Student: What is the target, and where does the antibody sit on it?

The target sequence is: MQQTDLAPDRTQDIQTLEDLNRHYVRSAEQSDAAWYQEHLAEDFLSSHRDGSIVDRAGFLQRISGPYPGTNLQAVDVQIRLVGELALIHAGFRYKSLDGKWGSGRYTDIYARRQQRWLCVSAHFNRF

The starting Fv is: VH: EVQLVESGAEVKKPGSSVKVSCKASGGTFRNYEYTWVRQAPGQGLEWVGGFILLKGLRNYAQKFQGRVTITADESTSTAYMELTSLTSEDTAVYYCARDPRGKDGTKHPWGQGTLVTVSS VL: DIQLTQSPSSLSASVGDRVTITCQASQDIFKWLNWYQQKPGKAPNLLIYDAKILQTGVPSRFRGSGSGTDFTFTISSLQPEDIATYYCQQTADYPYTFGQGTRLEIK

Modelled complex:
């Protein structure tokens, strides 16, 4: 039996992950738990600046409260494909409610499961 | 799909006030920014003010400060814009609109517009 | 207030032409710029948000580009139904100002 060596089309995967990243960021700003309910894996974990690790249920609870800013955007986005994993490294910027600009960085890890990308891990740090 | 439906046209006398409503359906109301934009006959678009209910943010353009009040009723998903001390220069179509950058980024609803005519 | 200056104020073009409209902001607004199409008697219709993201259902002949202070809106091949006034709007800071508009007509 001869195995086909054709690599998956990485262009489509990159486009899909760029779209997921945009929605991830916008959903955080808008406190839209429904997007995360659809796109976080059941085994999702997030690492936070305060030293905590938060599971899917805890993360959904945290992002349901108001994000403390507006105009949240990802900057310097780098997407790395490692087999069926994707790592998204990015900075972010936002305007705090008092009008001052803030920033930070994050790394999100997506895994392809059942032919869709689900976020399995996140780590972010607000500067 | 989010839809915005505004109240009907109004004819007002100078010095009076008007309150225009904007009912949202098909989406989460409190999370998104809602704004009011007006357009005088033959003129461009002018931003009046807006709010994000979840964040307690309300902002008005400087020229309307003191004359405009934007309120919301979350239970009915309805926003209101009241403009007082009307003059003929306030004659315009008043639109409500929602921030286009939500998770359903395929829709950016604008209401159909409310014509407010201020005449003596 | 952030001022947006559109160029040109009006233009005429033939069907099939490439049409370009620019929008210049008085200060850095990153990518927080929308493009709208408005036909007579109708509400504005969003075409592009975040400077370059095409709204779903909008034909691919429409494109936006730019960041910072200089933004460009392009129709790659003008169609008869594209007769309208086009506006840019910034959403970086209150008030969310609009450009003065560009009236597009078919020759």

Tutor: The target is a bacterial DUF4440 domain-containing protein, and the site spans helix, loop and strand. The structures and outcomes here are all computed predictions, untested by experiment. Numbering is sequential along each chain, and antibody residues carry the label VH or VL.

VH faces the target's helical R26, E29 and Q30 and its loop around P66 and G69. VL meets target R22, N71 and the strand residues Q73, R93 and K95. Salt bridges join VH D99 to target R26 and VL D93 to target K95.

Student: Assume VH R101E and VL T91S are introduced. Is binding predicted to drop?

Tutor: Yes, it is predicted to drop sharply. VH R101 lies against target R26 and hydrogen-bonds to it through the backbone, while VL T91 has a backbone hydrogen bond with target N71. Glutamate looks attractive because it would relieve the closeness of like charges, but the mutant has no reliable pose. Losing arginine's long packing surface may matter, though either mutation could be responsible. The starting design remains the current lead.

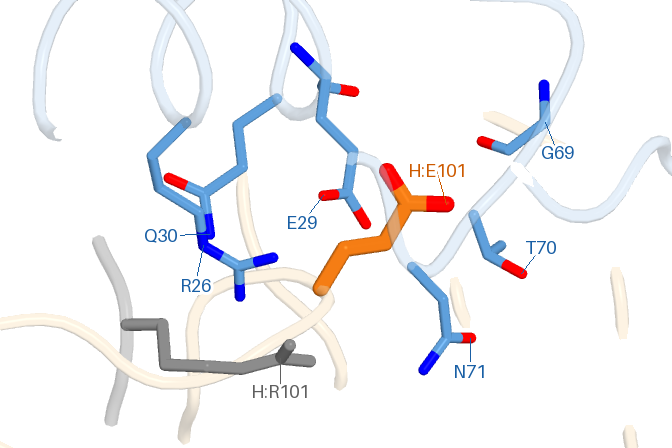
VH R101E is overlaid on the earlier pose near target R26, E29 and N71, with the old side chain gray, the new one orange and target residues blue. Throughout, dashed lines are the polar contacts of just the one model drawn; the description keeps to bonds found in a majority of the models.

Student: How does the mutant with VH Y32E and VH K55H stack up against the current lead?

Tutor: Far behind it in predicted binding. VH Y32 in CDR-H1 rests against target Q30, and VH K55 in CDR-H2 hydrogen-bonds to the backbone of target E29 and G69. Glutamate lacks the ring and histidine lacks lysine's reach, so both contacts could suffer, but the mutant's placement is too uncertain to tell.

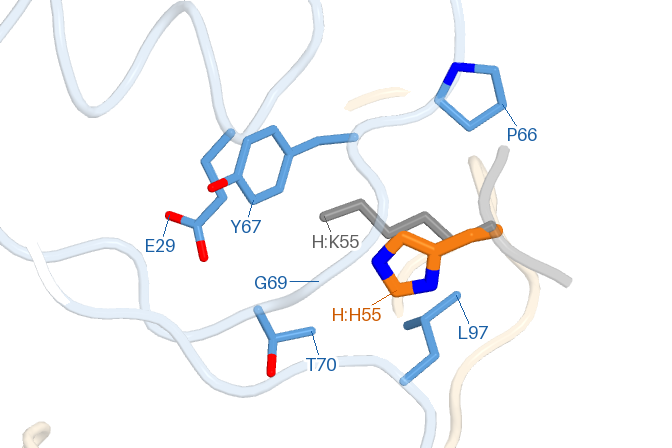
VH K55H is shown with target E29, Y67, G69 and T70.

Student: What verdict would you give VH Y32Q alone?

Tutor: Strongly unfavourable: predicted binding falls a long way, and no dependable pose emerges. Glutamine can still hydrogen-bond, so I infer that target Q30 is better served by tyrosine's broad, flat face. That also fits the result with glutamate here.

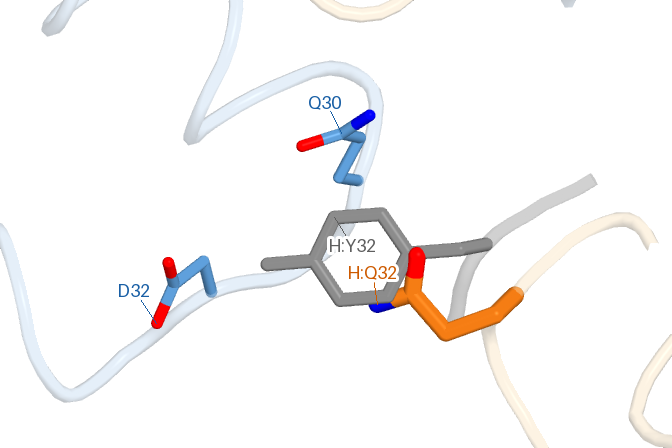
VH Y32Q is overlaid on the earlier pose beside target Q30 and D32.

Student: What is the expected outcome of VL A92L with VL D93Y?

Tutor: Probably much weaker binding. Both CDR-L3 residues engage target K95, VL A92 by a backbone hydrogen bond and VL D93 by its salt bridge. The mutations remove the negative charge and add bulk. Either might hurt, and without a trustworthy pose the new contacts are unknown.

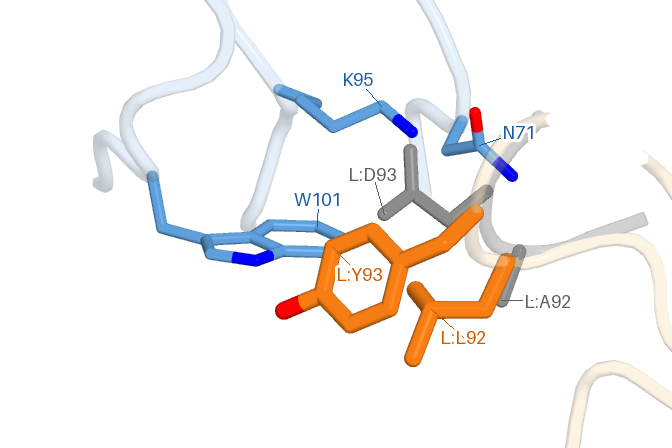
VL A92L and VL D93Y are overlaid on the earlier pose near target N71, K95 and W101.

Student: How do VH G102S and VL I53T alter recognition of the target?

Tutor: Predicted recognition worsens greatly. VH G102 only grazes target R26, and VL I53 leans on target R22. The mutant cannot be placed with confidence. Serine could restrict a CDR-H3 shape that glycine allows, or threonine could offer too little nonpolar surface to the arginine's stem. None of the mutations so far is kept.

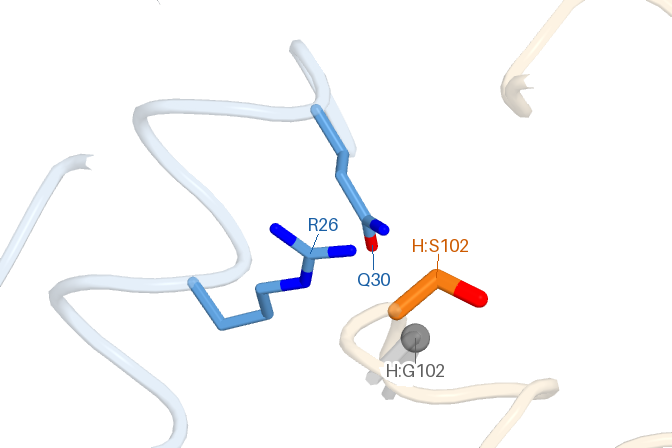
VH G102S is overlaid on the earlier pose near target R26 and Q30.

Student: In which direction do VH K107P and VL W32F push binding?

Tutor: Upward, in the prediction, and this mutant becomes the current lead. VL W32 lies against target N71 and Q73, whereas phenylalanine lies against Q73 and V75. VL T91 switches its backbone hydrogen bond from target N71 to Q73, and VL A92 gains one with target R93. The smaller ring may let VL settle differently on the strands. VH 107 has no lasting target contact as either residue, but proline could shape CDR-H3, so the credit belongs to the pair.

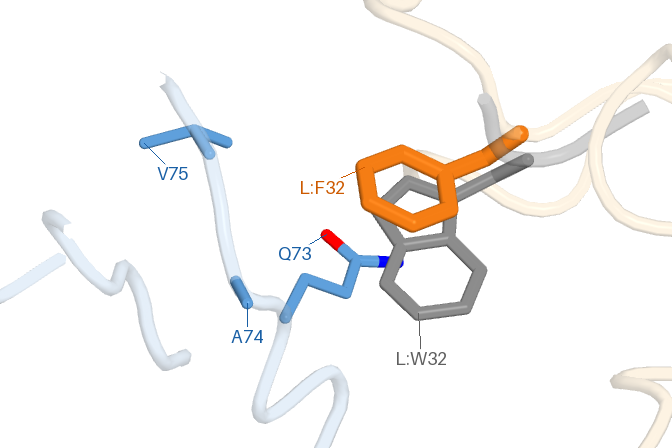
VL W32F is shown by target Q73, A74 and V75, with the earlier binder overlaid on the new pose.

Student: Suppose VH Y34H is added. Is binding predicted to drop?

Tutor: No, it is predicted to rise, and the mutation is carried forward. Neither tyrosine nor histidine makes steady contact with the target, and elsewhere VH L57 stops touching target T70. The contacts do not explain this gain.

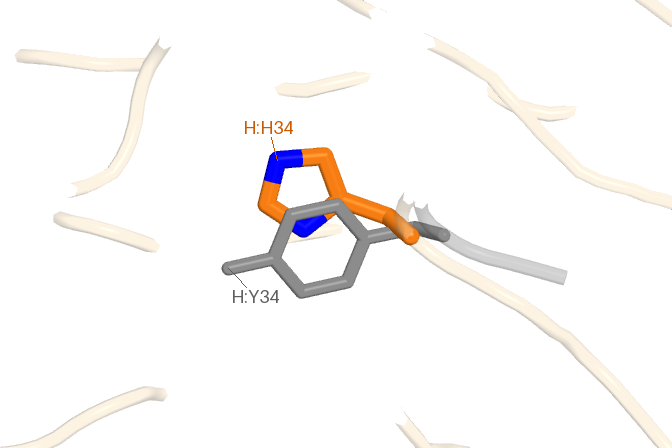
VH Y34H is shown with no target residue close enough to draw.

Student: How does the mutant with VH K103P and VL K31T compare with the current lead?

Tutor: It is ahead in predicted binding and takes over as the current lead. VH K103 hardly reaches target R26, while proline sits against it. VL K31 has no stable contact, while threonine hydrogen-bonds to target Q73. Each mutation also removes a positive charge near a site rich in basic residues, which may help, though their effects cannot be separated.

New packing appears between VH K55 and target T70, VH L57 and target L97, and VL F30 and target W101. In exchange, VL F30 and VL F32 leave target V75, and VL T91 loses its bond to target Q73.

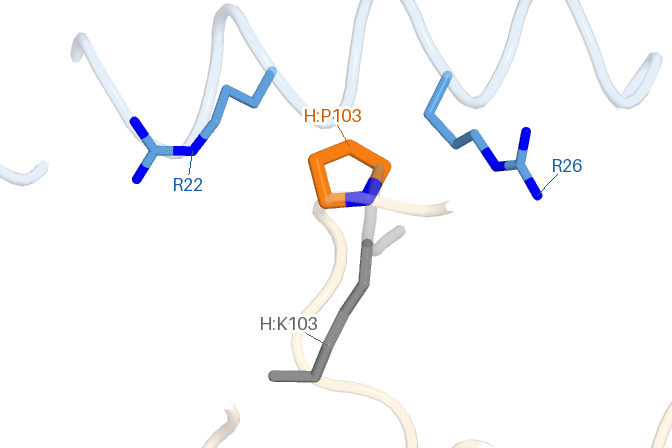
VH K103P is shown with target R22 and R26.

Student: What is your verdict on VH K55F?

Tutor: Very unfavourable, with a large fall in predicted binding. In the current lead, this lysine hydrogen-bonds to the backbone of target E29, Y67 and G69 and runs alongside T70. The mutant has no convincing pose. Phenylalanine cannot donate hydrogen bonds, so together with the earlier histidine mutant, this suggests that the target's carbonyls suit a long, flexible donor.

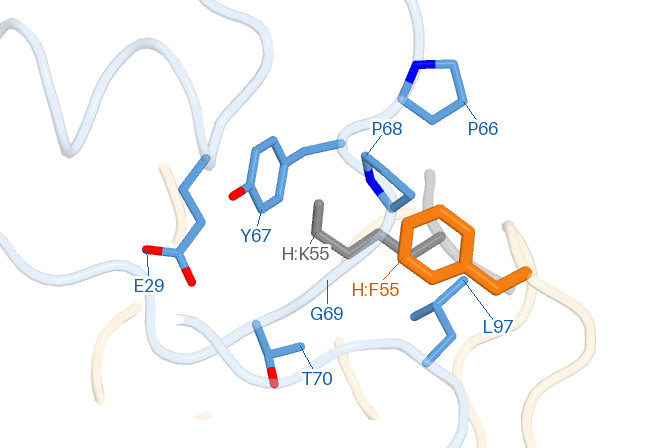
VH K55F is shown among target E29, Y67, G69 and T70.

Student: What should we expect from VH L54Y with VH D104E?

Tutor: Probably greatly diminished binding. VH L54 rests on target P66, but tyrosine meets Q30 instead. VH D104 has packing and a backbone hydrogen bond with target H23, while the longer glutamate forms a salt bridge with target R22 and comes close to the negative D19. VH K55 also loses its bond to target E29, and VH L57 leaves target L97. The new salt bridge apparently cannot pay for that disruption.

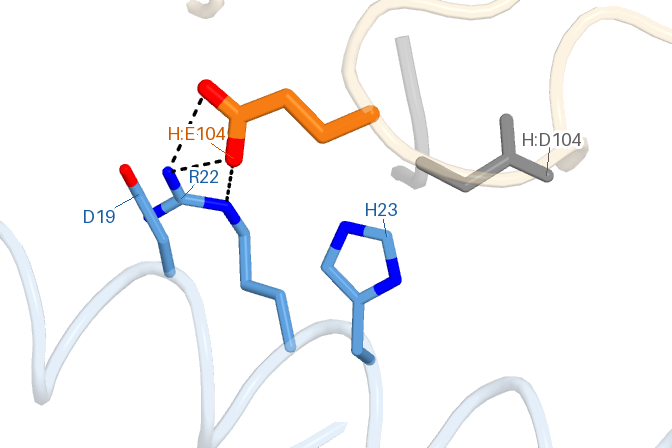
VH D104E is shown with target D19, R22 and H23.

Student: What do VL F30P and VL D50E do to recognition?

Tutor: It is predicted to worsen. Proline at VL 30 keeps contact with target R93 but gives up W101. VL 50 trades a hydrogen bond to target Q73 for a salt bridge with R26. VH R101 gains a backbone hydrogen bond with target Q30, while VH D99 loses its bond there and VL F32 comes off target R93. Reduced aromatic cover of the strands is one plausible cause.

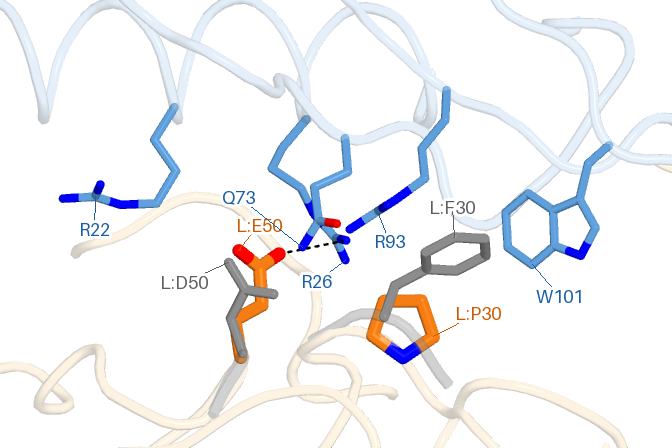
VL F30P and VL D50E are shown with target R26, Q73, R93 and W101.

Student: Which way do VH L57A and VL F30W move binding?

Tutor: Steeply downward, by prediction. Alanine at VH 57 no longer reaches target L97, while tryptophan at VL 30 keeps phenylalanine's partners, target R93 and W101. Packing is also lost between VH K55 and target T70 and between VL F32 and target R93. The missing leucine is a natural suspect, but the larger ring could be disturbing its neighbours too.

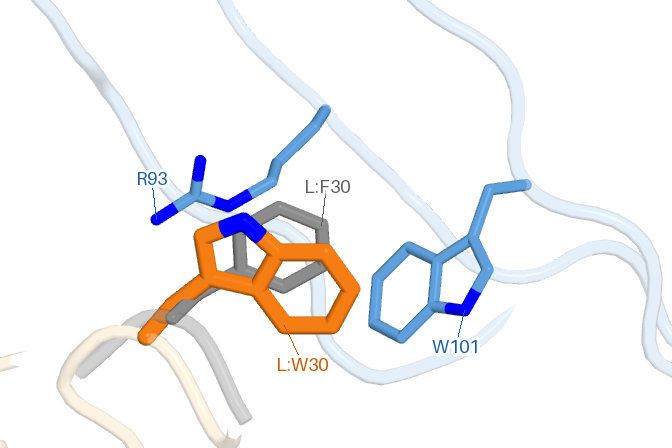
VL F30W is shown with target R93 and W101.

Student: Assume VL D93F is introduced alone. Is binding predicted to drop?

Tutor: Yes, a drop is predicted. Phenylalanine finds target W101 but gives up the salt bridge to K95. Across the interface, VH D99 loses its links to target R26 and Q30, and VH D104 loses its packing with target H23. As the earlier tyrosine mutant also suggests, charge pairing seems more useful here than a ring.

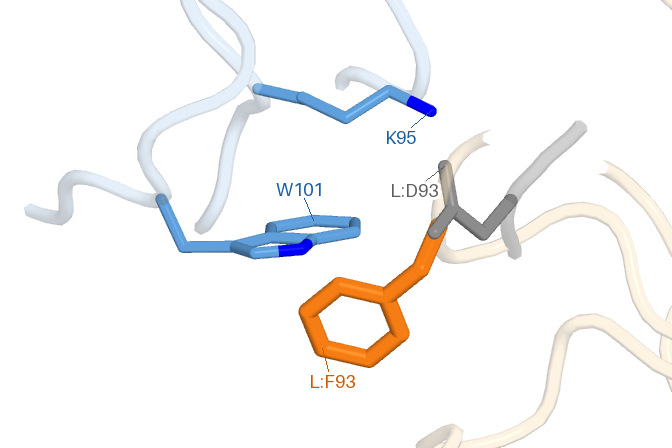
VL D93F is shown with target K95 and W101.

Student: Where does the mutant with VH N31Y and VH L54I stand against the current lead?

Tutor: Behind it in predicted binding. VH N31 hydrogen-bonds to the backbone of target Q30, whereas tyrosine simply rests against target S31. Isoleucine at VH 54 still meets target P66. The lost hydrogen bond may be the cost, though isoleucine's different branching could also contribute.

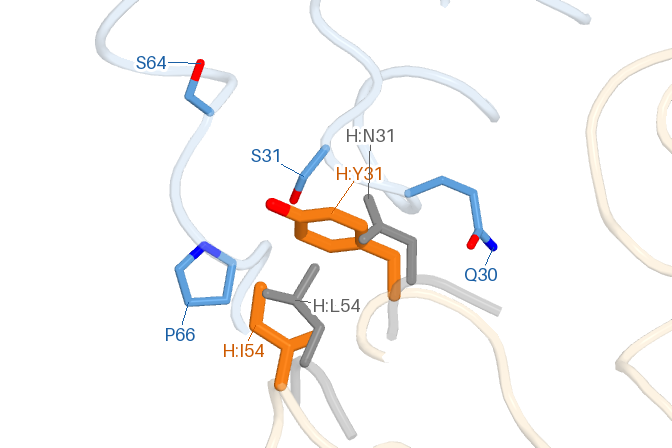
VH N31Y and VH L54I are shown with target Q30, S31 and P66.

Student: Which design comes out best overall?

Tutor: The one carrying VH Y34H, K103P and K107P with VL K31T and W32F. Its predicted binding is far better than the starting design's, and its interface is modelled with confidence.

Its sequence is: VH: EVQLVESGAEVKKPGSSVKVSCKASGGTFRNYEHTWVRQAPGQGLEWVGGFILLKGLRNYAQKFQGRVTITADESTSTAYMELTSLTSEDTAVYYCARDPRGPDGTPHPWGQGTLVTVSS VL: DIQLTQSPSSLSASVGDRVTITCQASQDIFTFLNWYQQKPGKAPNLLIYDAKILQTGVPSRFRGSGSGTDFTFTISSLQPEDIATYYCQQTADYPYTFGQGTRLEIK

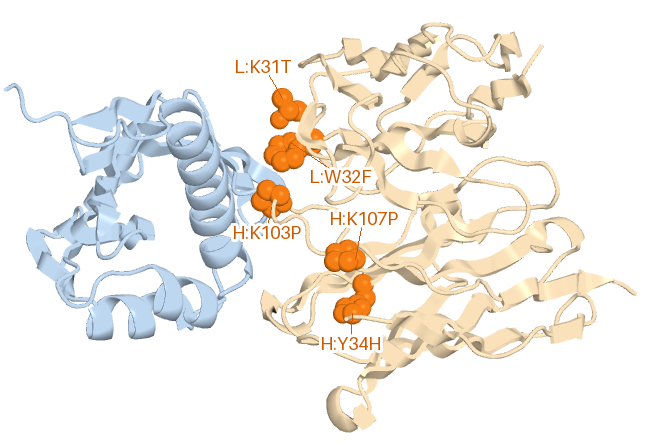
The whole final complex is shown with the target pale blue, the binder pale orange and the side chains that differ from the start as orange spheres.

Student: So what does this target want from a binder?

Tutor: The predictions favour acidic partners for its basic residues, with VH D99 at target R26 and VL D93 at target K95. They favour donors for its backbone, namely lysine at VH 55 and, less certainly, asparagine at VH 31. Along the helix, they favour tyrosine at VH 32 against target Q30. The best design also has VH P103 on target R26, VH D104 on target H23 and VH R101 in a salt bridge with target E29.

Leucines at VH 54 and 57 cover target P66 and L97. Phenylalanines at VL 30 and 32 cover target R93 and W101, while VL T31 and VL D50 hydrogen-bond to target Q73. These preferences come from paired mutations, so each is tentative.

The predictions argue most directly against removing the ring at VH 32 or putting one at VH 55 or VL 93. They also discourage pursuing a new salt bridge at the expense of existing packing and hydrogen bonds.